# A nanobody against the molybdopterin synthase sulfur carrier subunit

The target was the molybdopterin synthase sulfur carrier subunit of Macrostomum lignano.

Target sequence: MTAVSVKLRFFAKSKELVGCSEADIALDRDNFATGASLKDQICTLFPCLAQLNGCFVLSVNQEYVHPEDCDISVKSGDELAVIPPISGG

Starting nanobody, numbered sequentially: QVKLEESGGGSVQTGGSLRLTCAASGRTFSTYDVGWFRQAPGKEREFVSGIDSRSLVTGYADSVKGRFTISRDNAKNTVDLQMNSLKPEDTAIYYCAAWRSGPTFGPLPDNAYWGQGTQVTVSS

Predicted structure:
Amino acid sequence: MTAVSVKLRFFAKSKELVGCSEADIALDRDNFATGASLKDQICTLFPCLAQLNGCFVLSVNQEYVHPEDCDISVKSGDELAVIPPISGG
Amino acid sequence: QVKLEESGGGSVQTGGSLRLTCAASGRTFSTYDVGWFRQAPGKEREFVSGIDSRSLVTGYADSVKGRFTISRDNAKNTVDLQMNSLKPEDTAIYYCAAWRSGPTFGPLPDNAYWGQGTQVTVSS
């Protein structure tokens, strides 16, 4: 297991569910080959995000990550964000 | 099952440091999420910092970010809060709490365990 330490920011509903604007997290580099698997790892770390029913987008260093993306580069010190959808309400 | 006791509180000048320790008795402390909360006179109890059972997640209130560091030592059954660059607004009774519902830094479930609290006073 190779840990990658990142900052995860929360906005809108995700901030309300988590109860803070950001957290420091350790990701398992071997478990985020795709955008979907990265989202799954984040939901494992924060079970309360399940209330969003998968309706949030992740960003890595201000670039959106789509579930099908497969060349995700995340390094220690990076900043991720949980962004609930605007149009889905 | 889990009994929590805070220590390390006291009085310091602005800019000083304190290290709080939450010590637990019980073989299951390593399976608990742990957080520090504080309550100043006339104010509601507020979240300060938290750490999940696996030490994969740490969170901080905006007012303490960059100044406080939470850590846990499951071999010693402790969770520490290192508080640096203290300000008068950090003056409060600090409580540790333990729970199992996953990291959440808002209101805790009714079955959370709470310590008795330790006073921190920061003079200007």

All structures and effects on binding described here were computed, not measured.

## The CDR3 and CDR2 contacts

The first design carried F105M. In the nanobody's CDR3, Phe105 lay against the target's Val18 and Cys20 and formed a backbone hydrogen bond with Val18. The predicted effect was strongly negative. The binder could not be placed reliably, suggesting that a flexible methionine was a poor replacement for a flat, rigid ring.

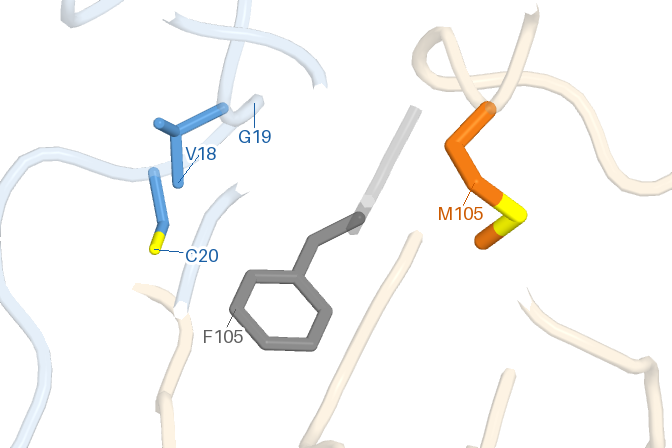
F105M overlaid on the parent's pose near Val18, Gly19 and Cys20, with the old side chain gray, the new one orange and target residues blue. Each close-up shows one of several predicted models, with close polar atoms joined by dashes; the text counts only contacts that most of the models share.

V57I altered CDR2, where Val57 nestled against the target's Ile25, Leu45 and Phe46. This had a negative predicted effect, and the binding position became uncertain. The hydrophobic patch may have lacked room for even one more carbon.

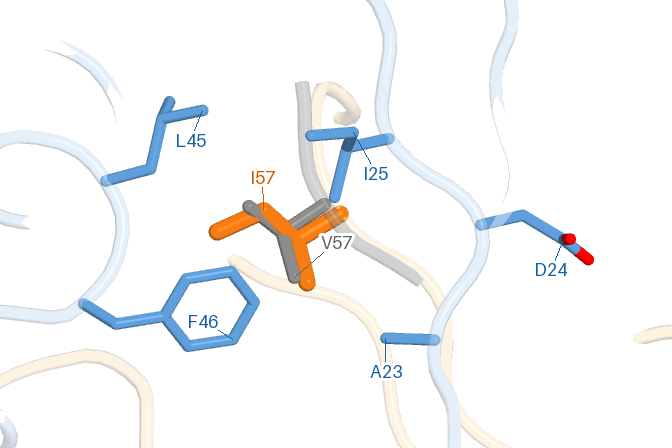
V57I beside the target's Ile25, Leu45 and Phe46.

F105Y added a hydroxyl to the ring that met the target's Val18 and Cys20. The predicted effect was large and positive, making this the parent sequence, the basis for subsequent designs. Tyr105 kept the old contacts and reached the target's Gly19. Elsewhere, the binder's framework Phe47 met Cys20, while its Thr104 touched Cys48 and hydrogen-bonded to the Leu17 backbone. The hydroxyl had no evident hydrogen-bond partner on the target, so the gain may have come from better seating of the whole loop.

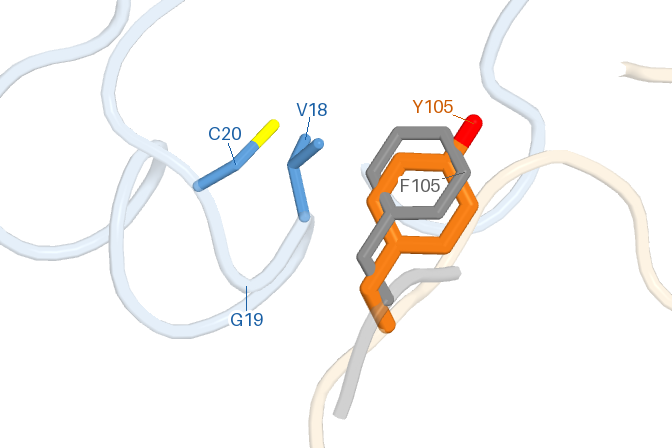
F105Y with the target's Val18, Gly19 and Cys20.

Y105W enlarged the ring lying across the target's Val18, Gly19 and Cys20. Its predicted effect was negative. Trp105 held the backbone bond but lost Gly19, although the binder's Pro103 gained contact with the target's Leu45. The double ring probably fitted this surface less neatly.

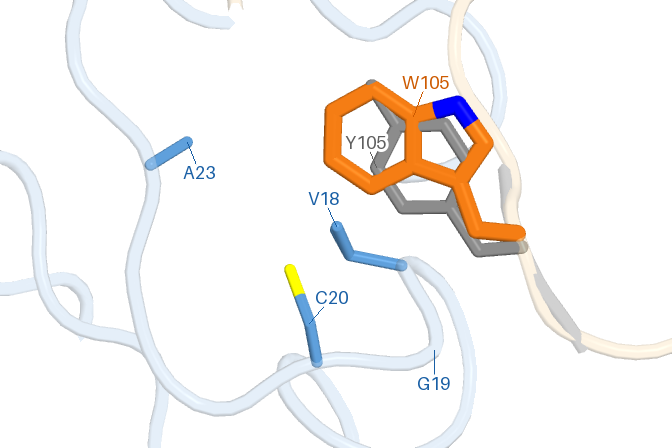
Y105W near the target's Val18, Gly19, Cys20 and Ala23.

G102L put a side chain on a CDR3 glycine that only grazed the target's Pro47. A large negative effect was predicted, and no dependable complex emerged. The loop may have needed glycine's small size or its unusual backbone freedom.

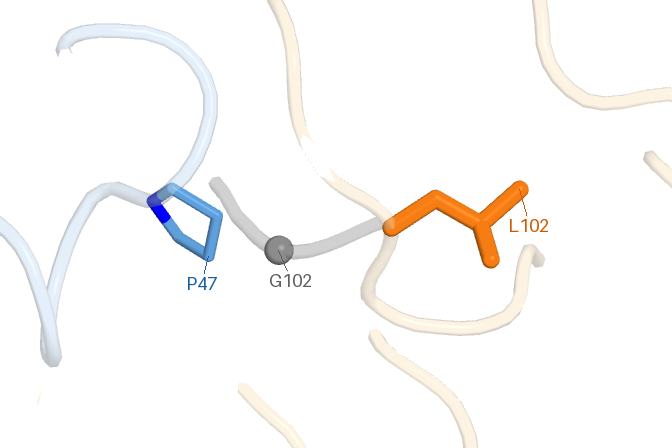
G102L overlaid on the parent's pose beside the target's Pro47.

T104S removed a methyl group from Thr104, which touched the target's Cys48 and hydrogen-bonded to its Leu17 backbone. The predicted effect was positive, and the substitution joined the parent sequence. Ser104 preserved both interactions, though neighboring Tyr105 lost touch with the target's Gly19. The contacts did not explain the gain, but they suggested that the methyl was dispensable.

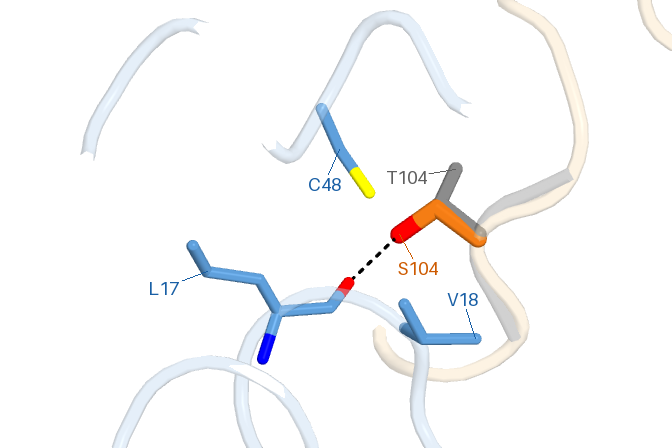
T104S with the target's Leu17, Val18 and Cys48.

## CDR2 along the target strand, and CDR3 position 104

L56R introduced a charge at CDR2's Leu56, which rested on the target's Leu45 and shared a backbone hydrogen bond with Ala26. The predicted effect was sharply negative. The model found no convincing placement, plausibly because a charged group suited this nonpolar contact poorly.

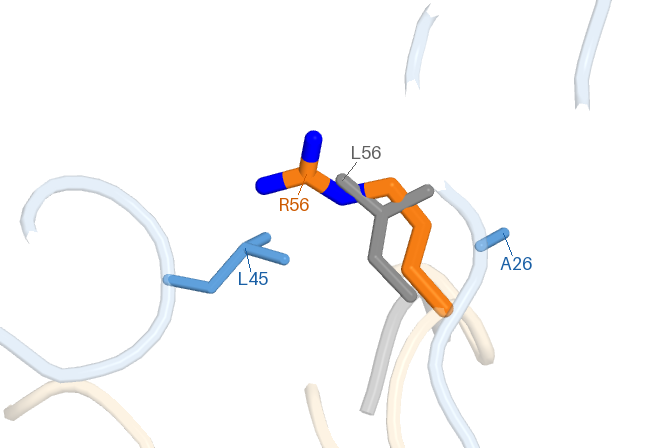
L56R near the target's Ala26 and Leu45.

In the T58Y design, an aromatic ring replaced a threonine whose backbone hydrogen-bonded to the target's Asp24. Here the prediction was strongly negative, with no trustworthy pose. A broad, rigid ring may have been hard to accommodate beside the paired backbones.

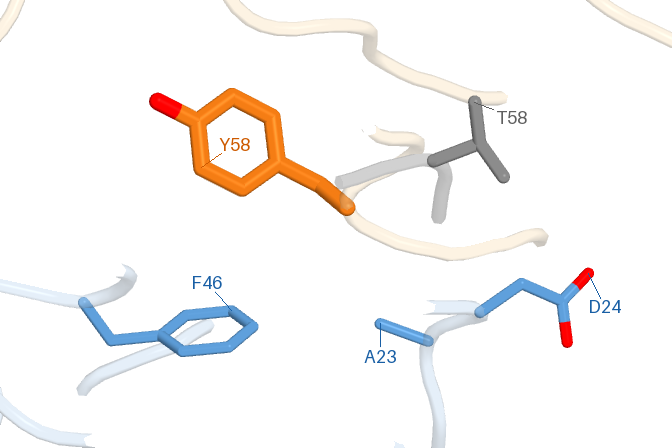
T58Y overlaid on the parent's pose near the target's Ala23, Asp24 and Phe46.

L56I moved the branch point of the side chain touching the target's Leu45. A large negative predicted effect followed. Yet Ile56 retained that contact and the backbone bond to Ala26, and also pressed against Ala26. The contacts offered no clear explanation, though branching next to the backbone might have strained the fit.

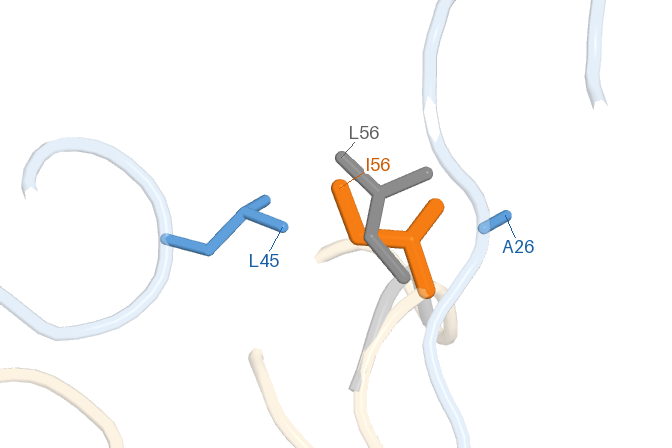
L56I with the target's Ala26 and Leu45.

S104G removed the CDR3 side chain that engaged the target's Leu17 backbone and Cys48. Its predicted effect was strongly negative. The nanobody adopted a different pose, in which Gly104 made no consistent target contact. Threonine and serine both offered a hydroxyl, which probably helped anchor the loop.

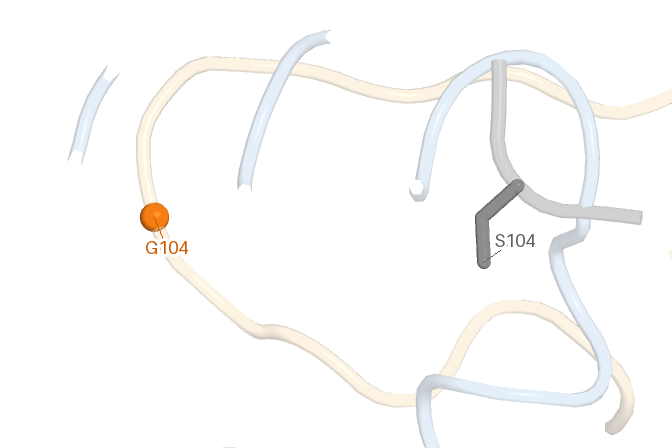
S104G with the old binder overlaid on the new pose and no target residue close enough to draw.

T58R placed a long, positively charged side chain where the binder's backbone paired with the target's Asp24. The effect was predicted to be positive, so Arg58 entered the parent sequence. The backbone bond persisted, and the binder's Leu56 gained contact with the target's Met1. Attraction to the acidic Asp24 may have helped, although no salt bridge appeared. Unlike tyrosine, arginine could perhaps also bend clear of the paired backbones.

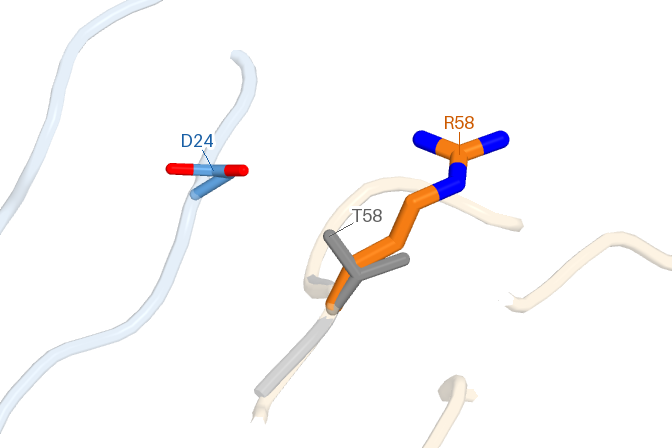
T58R beside the target's Asp24.

## The CDR3 loop

P103V replaced the proline that lay against the target's Phe46. This design's predicted effect was negative. Val103 still reached Phe46, but the binder's Leu56 lost the target's Met1. Valine supplied a nonpolar surface, but presumably not proline's restraint on the loop.

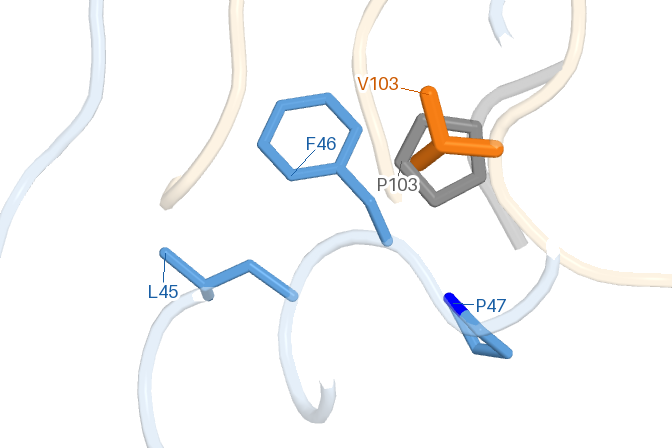
P103V near the target's Leu45, Phe46 and Pro47.

P103N put a polar amide at the same contact with the target's Phe46. The predicted effect was negative and large. Asn103 kept that contact and even added a hydrogen bond to the target's Leu45 backbone. The bond apparently could not repay the loss of both rigidity and nonpolar character.

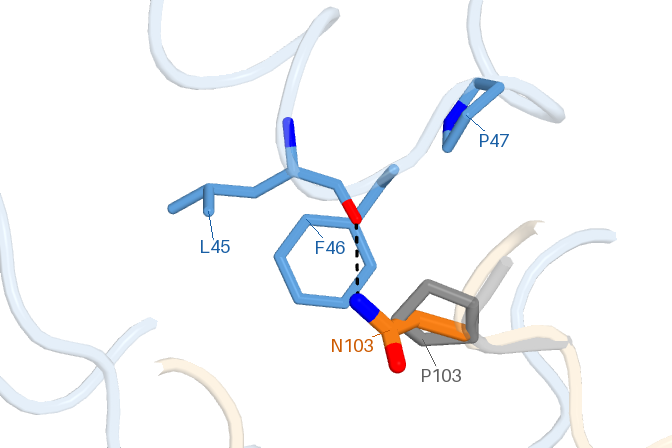
P103N near the target's Leu45, Phe46 and Pro47.

Y105P replaced the tyrosine that, in this parent sequence, touched the target's Cys20 and bonded to the Val18 backbone. A strongly negative effect was predicted, and the pose was unresolved. Proline lacks both an aromatic ring and a backbone NH, so it could have disrupted packing and hydrogen bonding together.

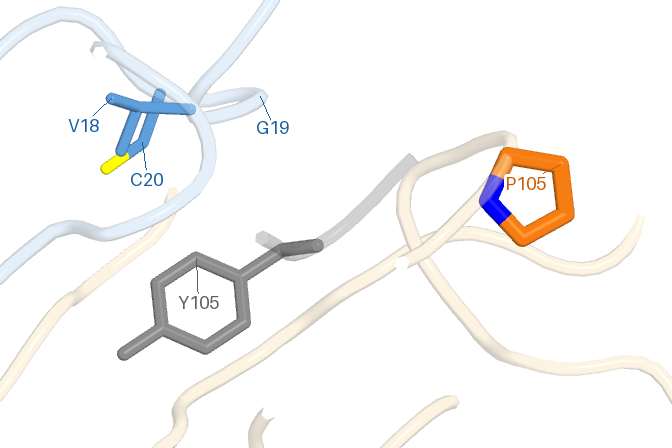
Y105P overlaid on the parent's pose near the target's Val18, Gly19 and Cys20.

G102S added a small side chain to the glycine skimming the target's Pro47. The predicted effect was heavily negative. Ser102 made fuller contact with Pro47, but the binder's Ser104 lost the target's Cys48, and its Leu56 lost Met1. With leucine also disfavored, even a small side chain seemed to disturb the loop's seating.

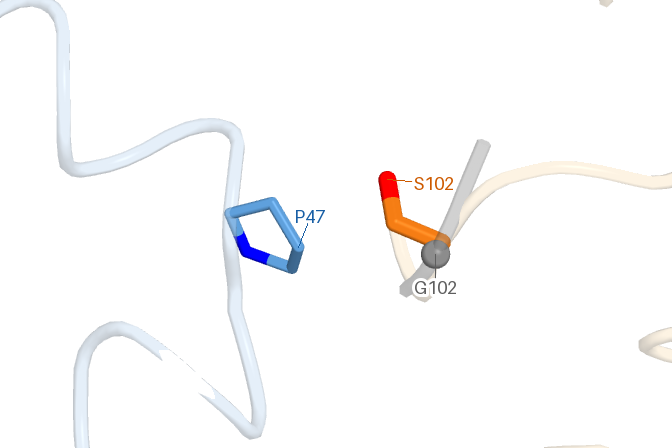
G102S beside the target's Pro47.

## Positions 56 and 105 alongside Arg58

L56R was tested in the current parent sequence, where Leu56 touched the target's Met1 as well as Leu45 and bonded to the Ala26 backbone. The predicted effect was strongly negative, again without a reliable complex. These nonpolar neighbors apparently favored leucine's particular shape and lack of charge.

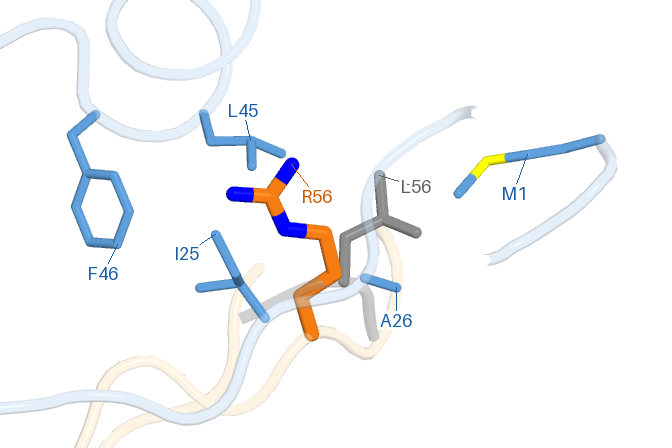
L56R overlaid on the parent's pose near the target's Met1, Ala26 and Leu45.

Y105W was also repeated, replacing the tyrosine that touched the target's Cys20 and bonded to the Val18 backbone. The substitution had a negative predicted effect. Trp105 kept both interactions and added packing against Val18, so the contacts alone did not account for the decline. As before, the larger ring may have fitted less well.

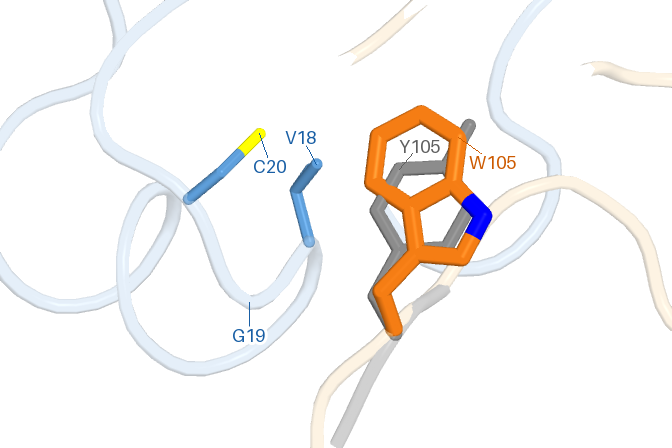
Y105W with the target's Val18, Gly19 and Cys20.

## What the target wants from a binder

The best design combined F105Y, T104S and T58R. Its interface was confidently modelled, and its predicted binding was far better than that of the starting nanobody.

Final sequence: QVKLEESGGGSVQTGGSLRLTCAASGRTFSTYDVGWFRQAPGKEREFVSGIDSRSLVRGYADSVKGRFTISRDNAKNTVDLQMNSLKPEDTAIYYCAAWRSGPSYGPLPDNAYWGQGTQVTVSS

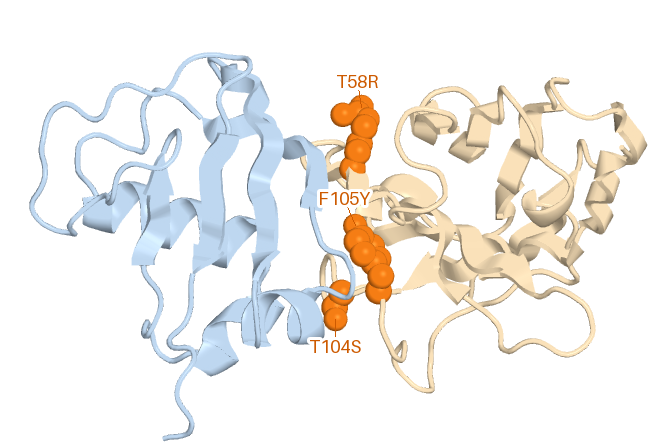
The final complex, with the target pale blue, the binder pale orange and the side chains that differ from the start shown as orange spheres.

In CDR2, the predictions favored backbone pairing with the target's Asp24 and Ala26, supported by closely fitted hydrophobic side chains: Leu56 against Met1 and Leu45, and Val57 against Ile25, Leu45 and Phe46. At position 58, flexible, positively charged arginine was preferred.

In CDR3, they favored glycine at 102, proline at 103 against the target's Phe46, a small hydroxyl-bearing residue at 104 for Leu17 and Cys48, and tyrosine at 105 for Val18 and Cys20. The framework contributed too, although it was never varied: Phe47 touched the target's Cys20, Asp62 hydrogen-bonded to Ser21, and Lys65 formed a salt bridge with Glu22.

The predictions argued against isoleucine at 56 or 57, arginine at 56, tyrosine at 58, adding a side chain at 102, replacing Pro103, removing the hydroxyl at 104, and nonaromatic or oversized residues at 105. An extra contact was not enough when it came at the apparent expense of shape or loop conformation.